Fitting a nanobody to the helical face of a DUF2007 protein

The DUF2007 domain-containing protein from Gammaproteobacteria presents a largely helical site on which nonpolar side chains lie among charged and polar ones. A binder must shed water from such a surface without stranding the groups that depend on it for hydrogen bonds. Here a script mutates a 117-residue nanobody, making each candidate from the parent sequence, the best design up to that point. All structures and outcomes are computed predictions, plausible but unverified by experiment.

Target sequence: MALITIAKLHDMTLAQLVRMKFEIEDIPVHLGSEGFASLLGAETGFSALRIQVPEAFEARARAVFDELMAQIDSA

Starting nanobody: QVQLQESGGGLVQPGGSLRLSCAASGSISGIRIMGWYRQAPGKQRELVAAIIRSGVPLYADSVKGRFTISRDNAKNTVYLQMNSLKPEDTAVYYCTAYDSETGENYWGQGTQVTVSS

Predicted structure:
């Protein structure tokens, strides 16, 4: 099953929050890092965290993601 | 700058309860998420619970049904009520805050929670 990236986030806490939300909604999710080899160095100021889901879940995942971001912004 | 002050940790028996507090002060207008990470010896830091400024709580599976996160907007304080504590909950608990306007995270100094007979 192919994974697709629906968002890139630059904060671990925000990315983990998205993962927790997707788990509640029963959406399989993977947090991928850009430049995996460079991440081993611990000084990767250019790293992003990819929110990745199976292709079959794209529409649901984007809807849930957008709703969560709106909730964060509306507070 | 944002300052986070944790309190409420300690030693407790299995099955016991503790309540952690985290007060935020400083330039807090952009803080949209507050929460708790924990780190046990030899393990990676993990997000345990978070609450969006609107009041929506989220939890790690390992603590669902046992921990409750809440907030007091008047005091800019979040709480973690930890019930039915288990030895595997032993860790240093860190309050965290995320400023969605700047993308910055802030961390407290940590408070030790020890669950032991």
């Amino acid at each position: 099953m192919a994974l697709i990236t629906i968002a890139k986030l630059h904060d671990m806490t925000l990315a983990q929050l998205v993962r927790m939300k997707f788990e509640i909604e029963d959406i399989p999710v993977h947090l991928g890092s850009e430049g995996f080899a460079s991440l081993l160095g611990a000084e990767t100021g250019f790293s992003a965290l990819r929110i990745q889901v199976p292709e079959a879940f794209e529409a649901r995942a984007r809807a849930v993601f957008d709703e969560l971001m709106a909730q964060i912004d509306s507070a | 700058q944002v300052q986070l002050q944790e309190s409420g940790g300690g030693l407790v028996q299995p099955g016991g309860s503790l309540r952690l507090s985290c007060a935020a002060s400083g330039s807090i207008s952009g803080i949209r998420i507050m929460g708790w990470y924990r780190q046990a010896p030899g393990k990676q830091r993990e997000l345990v619970a978070a609450i969006i400024r609107s009041g929506v709580p989220l939890y790690a599976d390992s603590v669902k049904g046992r921990f409750t996160i809440s907030r007091d907007n008047a005091k800019n304080t979040v709480y973690l009520q930890m019930n039915s504590l288990k030895p595997e909950d032993t860790a240093v608990y860190y309050c965290t805050a995320y400023d969605s306007e700047t993308g910055e995270n802030y961390w407290g100094q940590g408070t030790q929670v020890t669950v032991s007979s």

Numbering runs sequentially along each chain and follows no antibody scheme. Residues belong to the binder unless marked as the target's.

The first candidate is I52L+L58I+S100R. In CDR2, Ile52 rests on target Leu17 and Ile72, and Leu58 on target Leu17, Met20 and Lys21, while Ser100 in CDR3 has no lasting contact. Predicted binding moves sharply upward, and this becomes the parent sequence. Leu52 now meets target Gln71 and Ile72, and Ile58 keeps target Leu17 and Met20. Arg100 lies against target Ile72 and forms a salt bridge with target Asp73. Arg32 gains a hydrogen bond to the backbone of target Ser74, as Arg53 releases target Ala75. The charge pair plausibly helps, although the mutations cannot be credited separately.

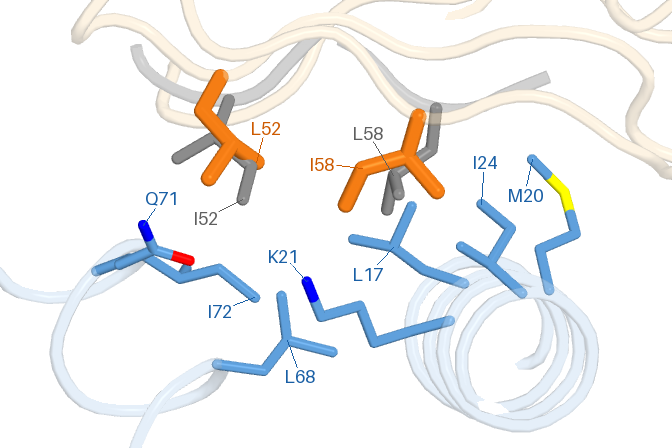
L58I and I52L, with old side chains gray and new ones orange, beside target residues in blue, including Leu17, Met20, Gln71 and Ile72. Only one of the repeated predictions is pictured each time, with dashes for its possible hydrogen bonds; the text follows the consensus of the predictions, so the two can differ.

I33F+L52T+R100S alters CDR1's Ile33, which touches target Leu17 and Ile72, along with the new Leu52 and Arg100. Compared with the parent sequence, it produces much looser modelled binding. Phe33 adds target Thr13 and Leu14, but Thr52 holds nothing steadily and the salt bridge disappears. The ring's wider reach apparently cannot offset those losses.

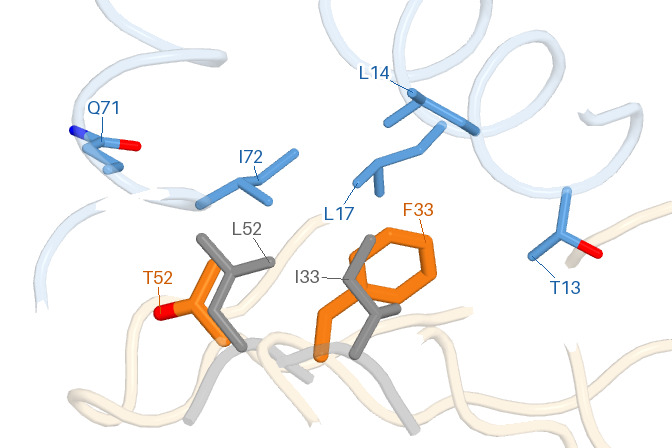
I33F and L52T near target Thr13, Leu14, Leu17 and Ile72.

V56Y+Y98W+N105F replaces Val56, which grazes target Gln71, Tyr98, which leans on target Asp11, and Asn105, which hydrogen-bonds to target Asp11 and Thr13. With these mutations, binding would probably be severely compromised. No reliable pose emerges. Phenylalanine cannot make the amide's hydrogen bonds, and the larger rings may crowd the interface.

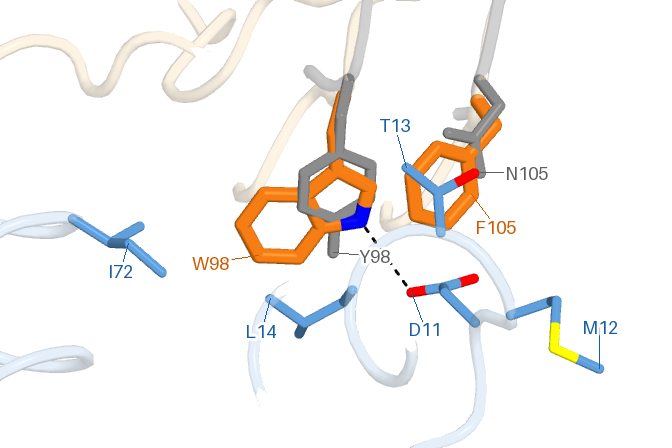
N105F and Y98W near target Asp11, Thr13 and Leu14.

S54I changes a CDR2 serine that has no persistent target contact. This variant should bind more tightly than the parent sequence, and it is carried forward. Ile54 settles against target Gln71 and Ser74, suggesting that a branched nonpolar side chain adds useful packing at the end of the helix, even against polar residues.

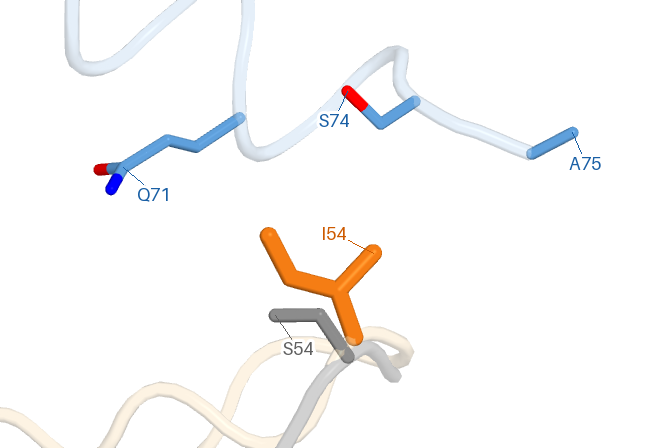
S54I near target Gln71, Ser74 and Ala75.

L52V+I58L+Y98R changes the side chains that cover, respectively, target Gln71 and Ile72, target Leu17 and Met20, and target Asp11 and Leu14. The predicted outcome is a large loss. The binder cannot be placed with confidence, so contacts offer no explanation.

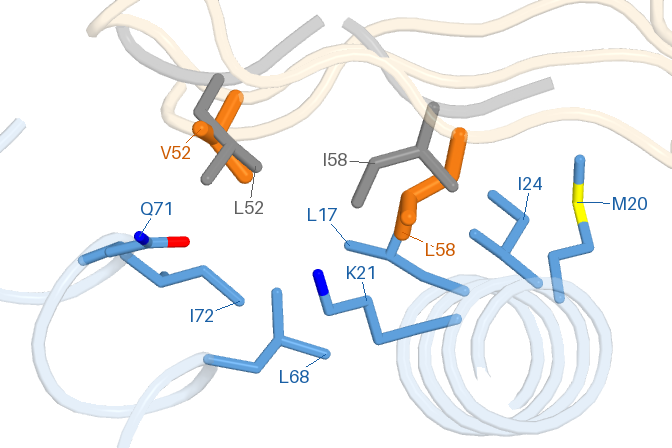
I58L and L52V near target Leu17, Met20, Gln71 and Ile72.

R32I+L52I+N105D removes Arg32, which by now hydrogen-bonds to the backbone of target Ile72, Asp73 and Ser74. It also alters Leu52 beside target Ile72 and Asn105 beside target Asp11. Computed binding falls steeply, and the pose is uncertain. Isoleucine's side chain donates no hydrogen bonds, and Asp105 might repel target Asp11, so either could contribute.

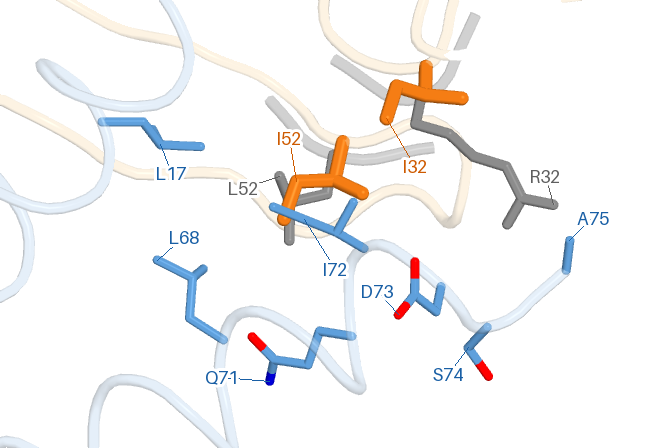
L52I and R32I near target Gln71, Ile72, Asp73 and Ser74.

A50I+V56N+R100N changes Ala50 and Val56, which only brush target Leu17 and Gln71 respectively, and Arg100, the partner of target Asp73. Relative to the parent sequence, it yields far looser predicted binding, with no dependable pose. Neutral asparagine cannot preserve the salt bridge, which is one possible cause.

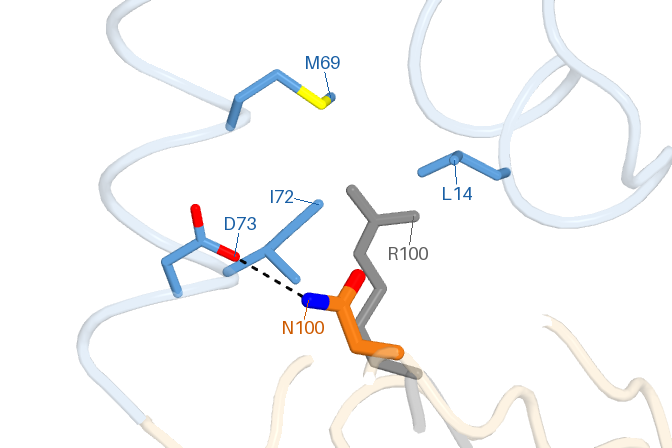
R100N near target Leu14, Met69, Ile72 and Asp73.

I54Y+R100H+G103D replaces Ile54 on target Gln71 and Ser74, Arg100 on target Ile72 and Asp73, and Gly103, which scarcely reaches target Asp11. Binding would probably suffer greatly. Tyr54 shifts to target Ala75, Asp103 meets target His10, and His100 has no stable partner. Arg32 takes over the salt bridge, but framework Leu47 leaves target Gln16 and Met20, suggesting that the whole binder sits less favorably.

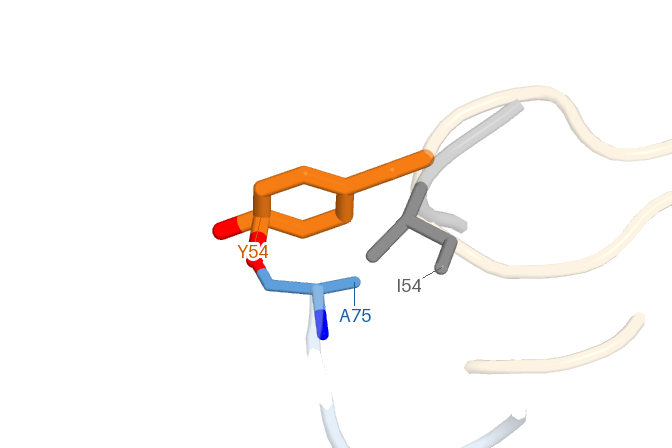
I54Y near target Ala75, with the old binder laid onto the new pose.

Y98N changes only the CDR3 tyrosine lying against target Asp11 and Leu14. The variant should bind much less tightly than the parent sequence. Asn98 retains target Asp11 but loses target Leu14, and Asn105 loses its hydrogen bond to target Thr13. The ring probably both covers the leucine and helps position the loop.

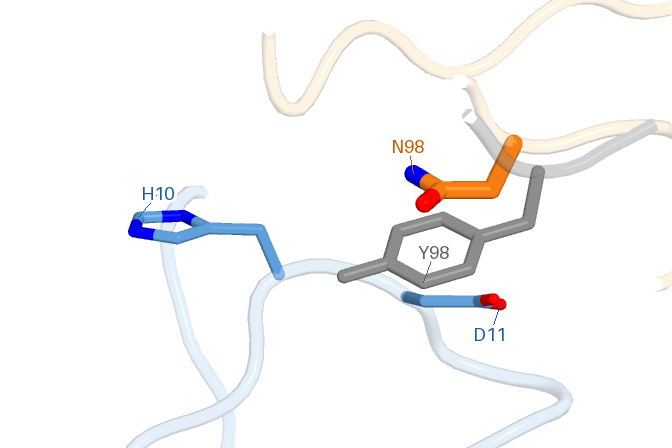
Y98N near target His10 and Asp11, with the old binder laid onto the new pose.

R32Q+I33H+N105Y alters the arginine that holds the target backbone, the isoleucine on target Leu17 and Ile72, and the asparagine bonded to target Asp11 and Thr13. The computed result is a heavy loss, without a trustworthy pose. Polar histidine may suit the nonpolar patch poorly, though both hydrogen-bonding positions change too.

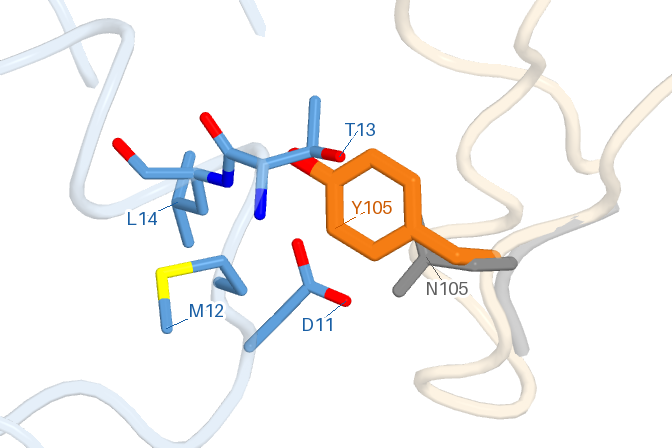
N105Y near target Asp11 and Thr13, with the variant laid onto the earlier design's pose.

V56I adds one carbon to a CDR2 side chain that just reaches target Gln71. Predicted binding stays about level, and the parent sequence is retained. Ile56 does rest against target Gln71, but this contact seems to contribute little.

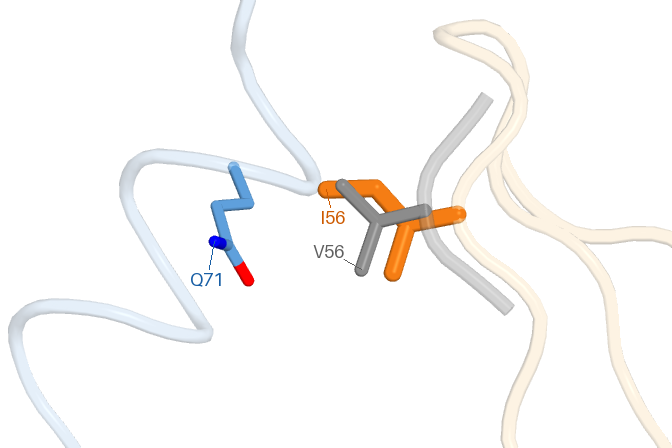
V56I beside target Gln71.

I58D+Y98W+N105S changes Ile58 on target Leu17 and Met20, Tyr98 on target Asp11 and Leu14, and Asn105 at target Asp11 and Thr13. It produces looser modelled binding than the parent sequence. Asp58 forms a salt bridge with target Lys21 but gives up target Met20. Trp98 keeps the tyrosine's partners, Ser105 hydrogen-bonds to target Asp11, and Thr96 bonds to target Thr13. Stripping water from a carboxylate beside target Leu17 may cost more than the bridge returns.

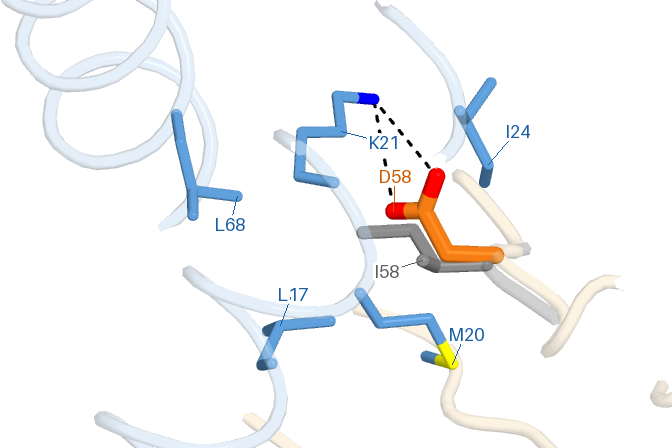
I58D near target Leu17, Met20 and Lys21.

I54V+I58V+R100I shortens the isoleucines on target Gln71 and Ser74 and on target Leu17 and Met20, and removes the arginine paired with target Asp73. Binding would probably be badly weakened. Val58 keeps its partners, whereas Val54 and Ile100 only skim theirs. Lost reach and the missing salt bridge are the likely causes.

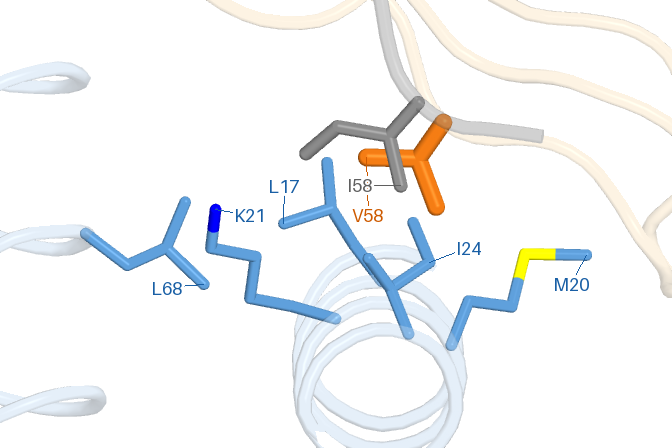
I58V near target Leu17, Met20 and Ile24.

R32T+I58V+Y98D changes Arg32 at the target backbone, Ile58 on target Leu17 and Met20, and Tyr98 on target Asp11 and Leu14. This candidate should bind far less tightly than the parent sequence. Val58 again keeps its contacts, but Thr32 disengages. Asp98 hydrogen-bonds to target Thr13 yet sits close to the like charge of target Asp11, and Asn105 loses its bonds to both. Repulsion probably compounds the loss of the arginine.

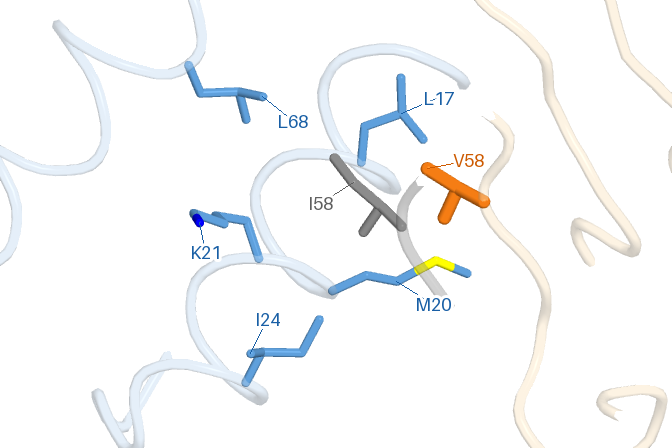
I58V beside target Leu17, Met20 and Lys21.

R32F alone exchanges the arginine bonded to the backbone of target Ile72, Asp73 and Ser74 for an aromatic residue. The predicted outcome is a large loss, and no clear pose results. Backbone carbonyls at the end of a helix often lack partners, and arginine can likely satisfy them where a phenyl ring cannot.

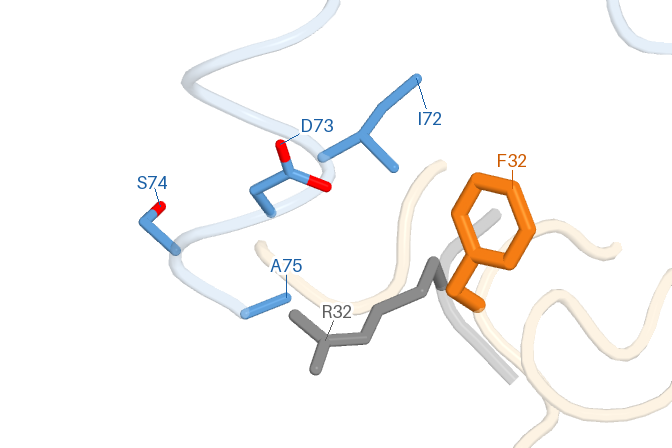
R32F near target Ile72, Asp73, Ser74 and Ala75.

I58M+E104S+N105S replaces Ile58 on target Leu17 and Met20, Glu104, which has no regular contact, and Asn105, bonded to target Asp11 and Thr13. Predicted binding moves upward, and the mutations are kept. Met58 spans target Leu17, Met20, Lys21 and Ile24. Ser105 keeps both hydrogen-bond partners and adds a backbone hydrogen bond with target Asp11, which Ser104 lightly touches. Thr96 replaces framework Tyr37 in bonding to target Thr13, and Tyr37 now rests on target Gln16. Methionine's flexible reach and the removal of an acid near target Asp11 may both help, but neither is tested alone.

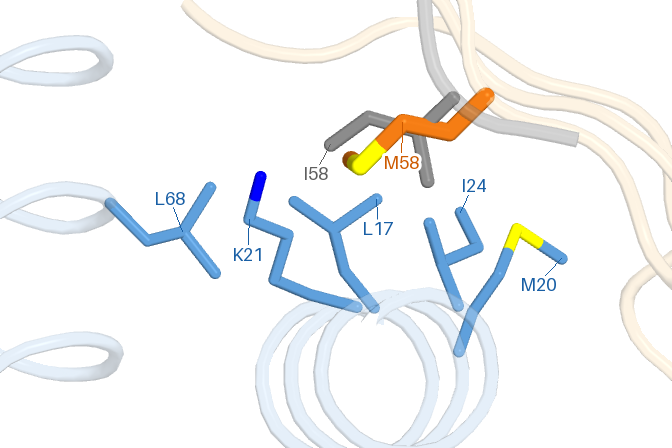
I58M near target Leu17, Met20, Lys21 and Ile24.

This candidate is the best overall. It carries I52L+S54I+L58M+S100R+E104S+N105S, has a confidently modelled interface, and is predicted to bind far better than the starting nanobody.

Final sequence: QVQLQESGGGLVQPGGSLRLSCAASGSISGIRIMGWYRQAPGKQRELVAAILRIGVPMYADSVKGRFTISRDNAKNTVYLQMNSLKPEDTAVYYCTAYDRETGSSYWGQGTQVTVSS

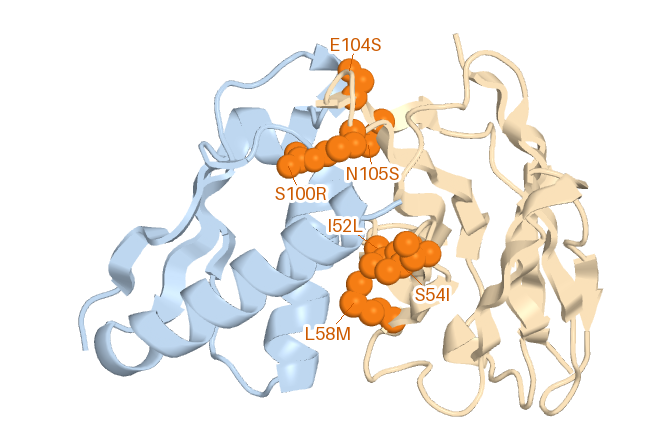
The whole final complex, with the target pale blue, the binder pale orange, and side chains that differ from the start as orange spheres.

The predictions favor a nonpolar center with polar anchors on either side. Ile33, Leu47, Leu52 and Met58 together cover target Leu17, Met20, Ile24 and Ile72. On one side, Arg32 donates hydrogen bonds to the target backbone, Arg100 pairs with target Asp73, and Ile54 adds aliphatic packing. On the other, the ring of Tyr98 covers target Leu14, while the small polar Thr96 and Ser105 bond to the region of target Asp11 and Thr13. Single mutations support Arg32, Ile54 and Tyr98 directly, whereas the other preferences rest on contacts or grouped mutations. The predictions disfavor removing either arginine, trading the ring at 98 for a small polar group, shortening the side chains at 52 and 54, and placing an acid against target Asp11 or on the nonpolar center.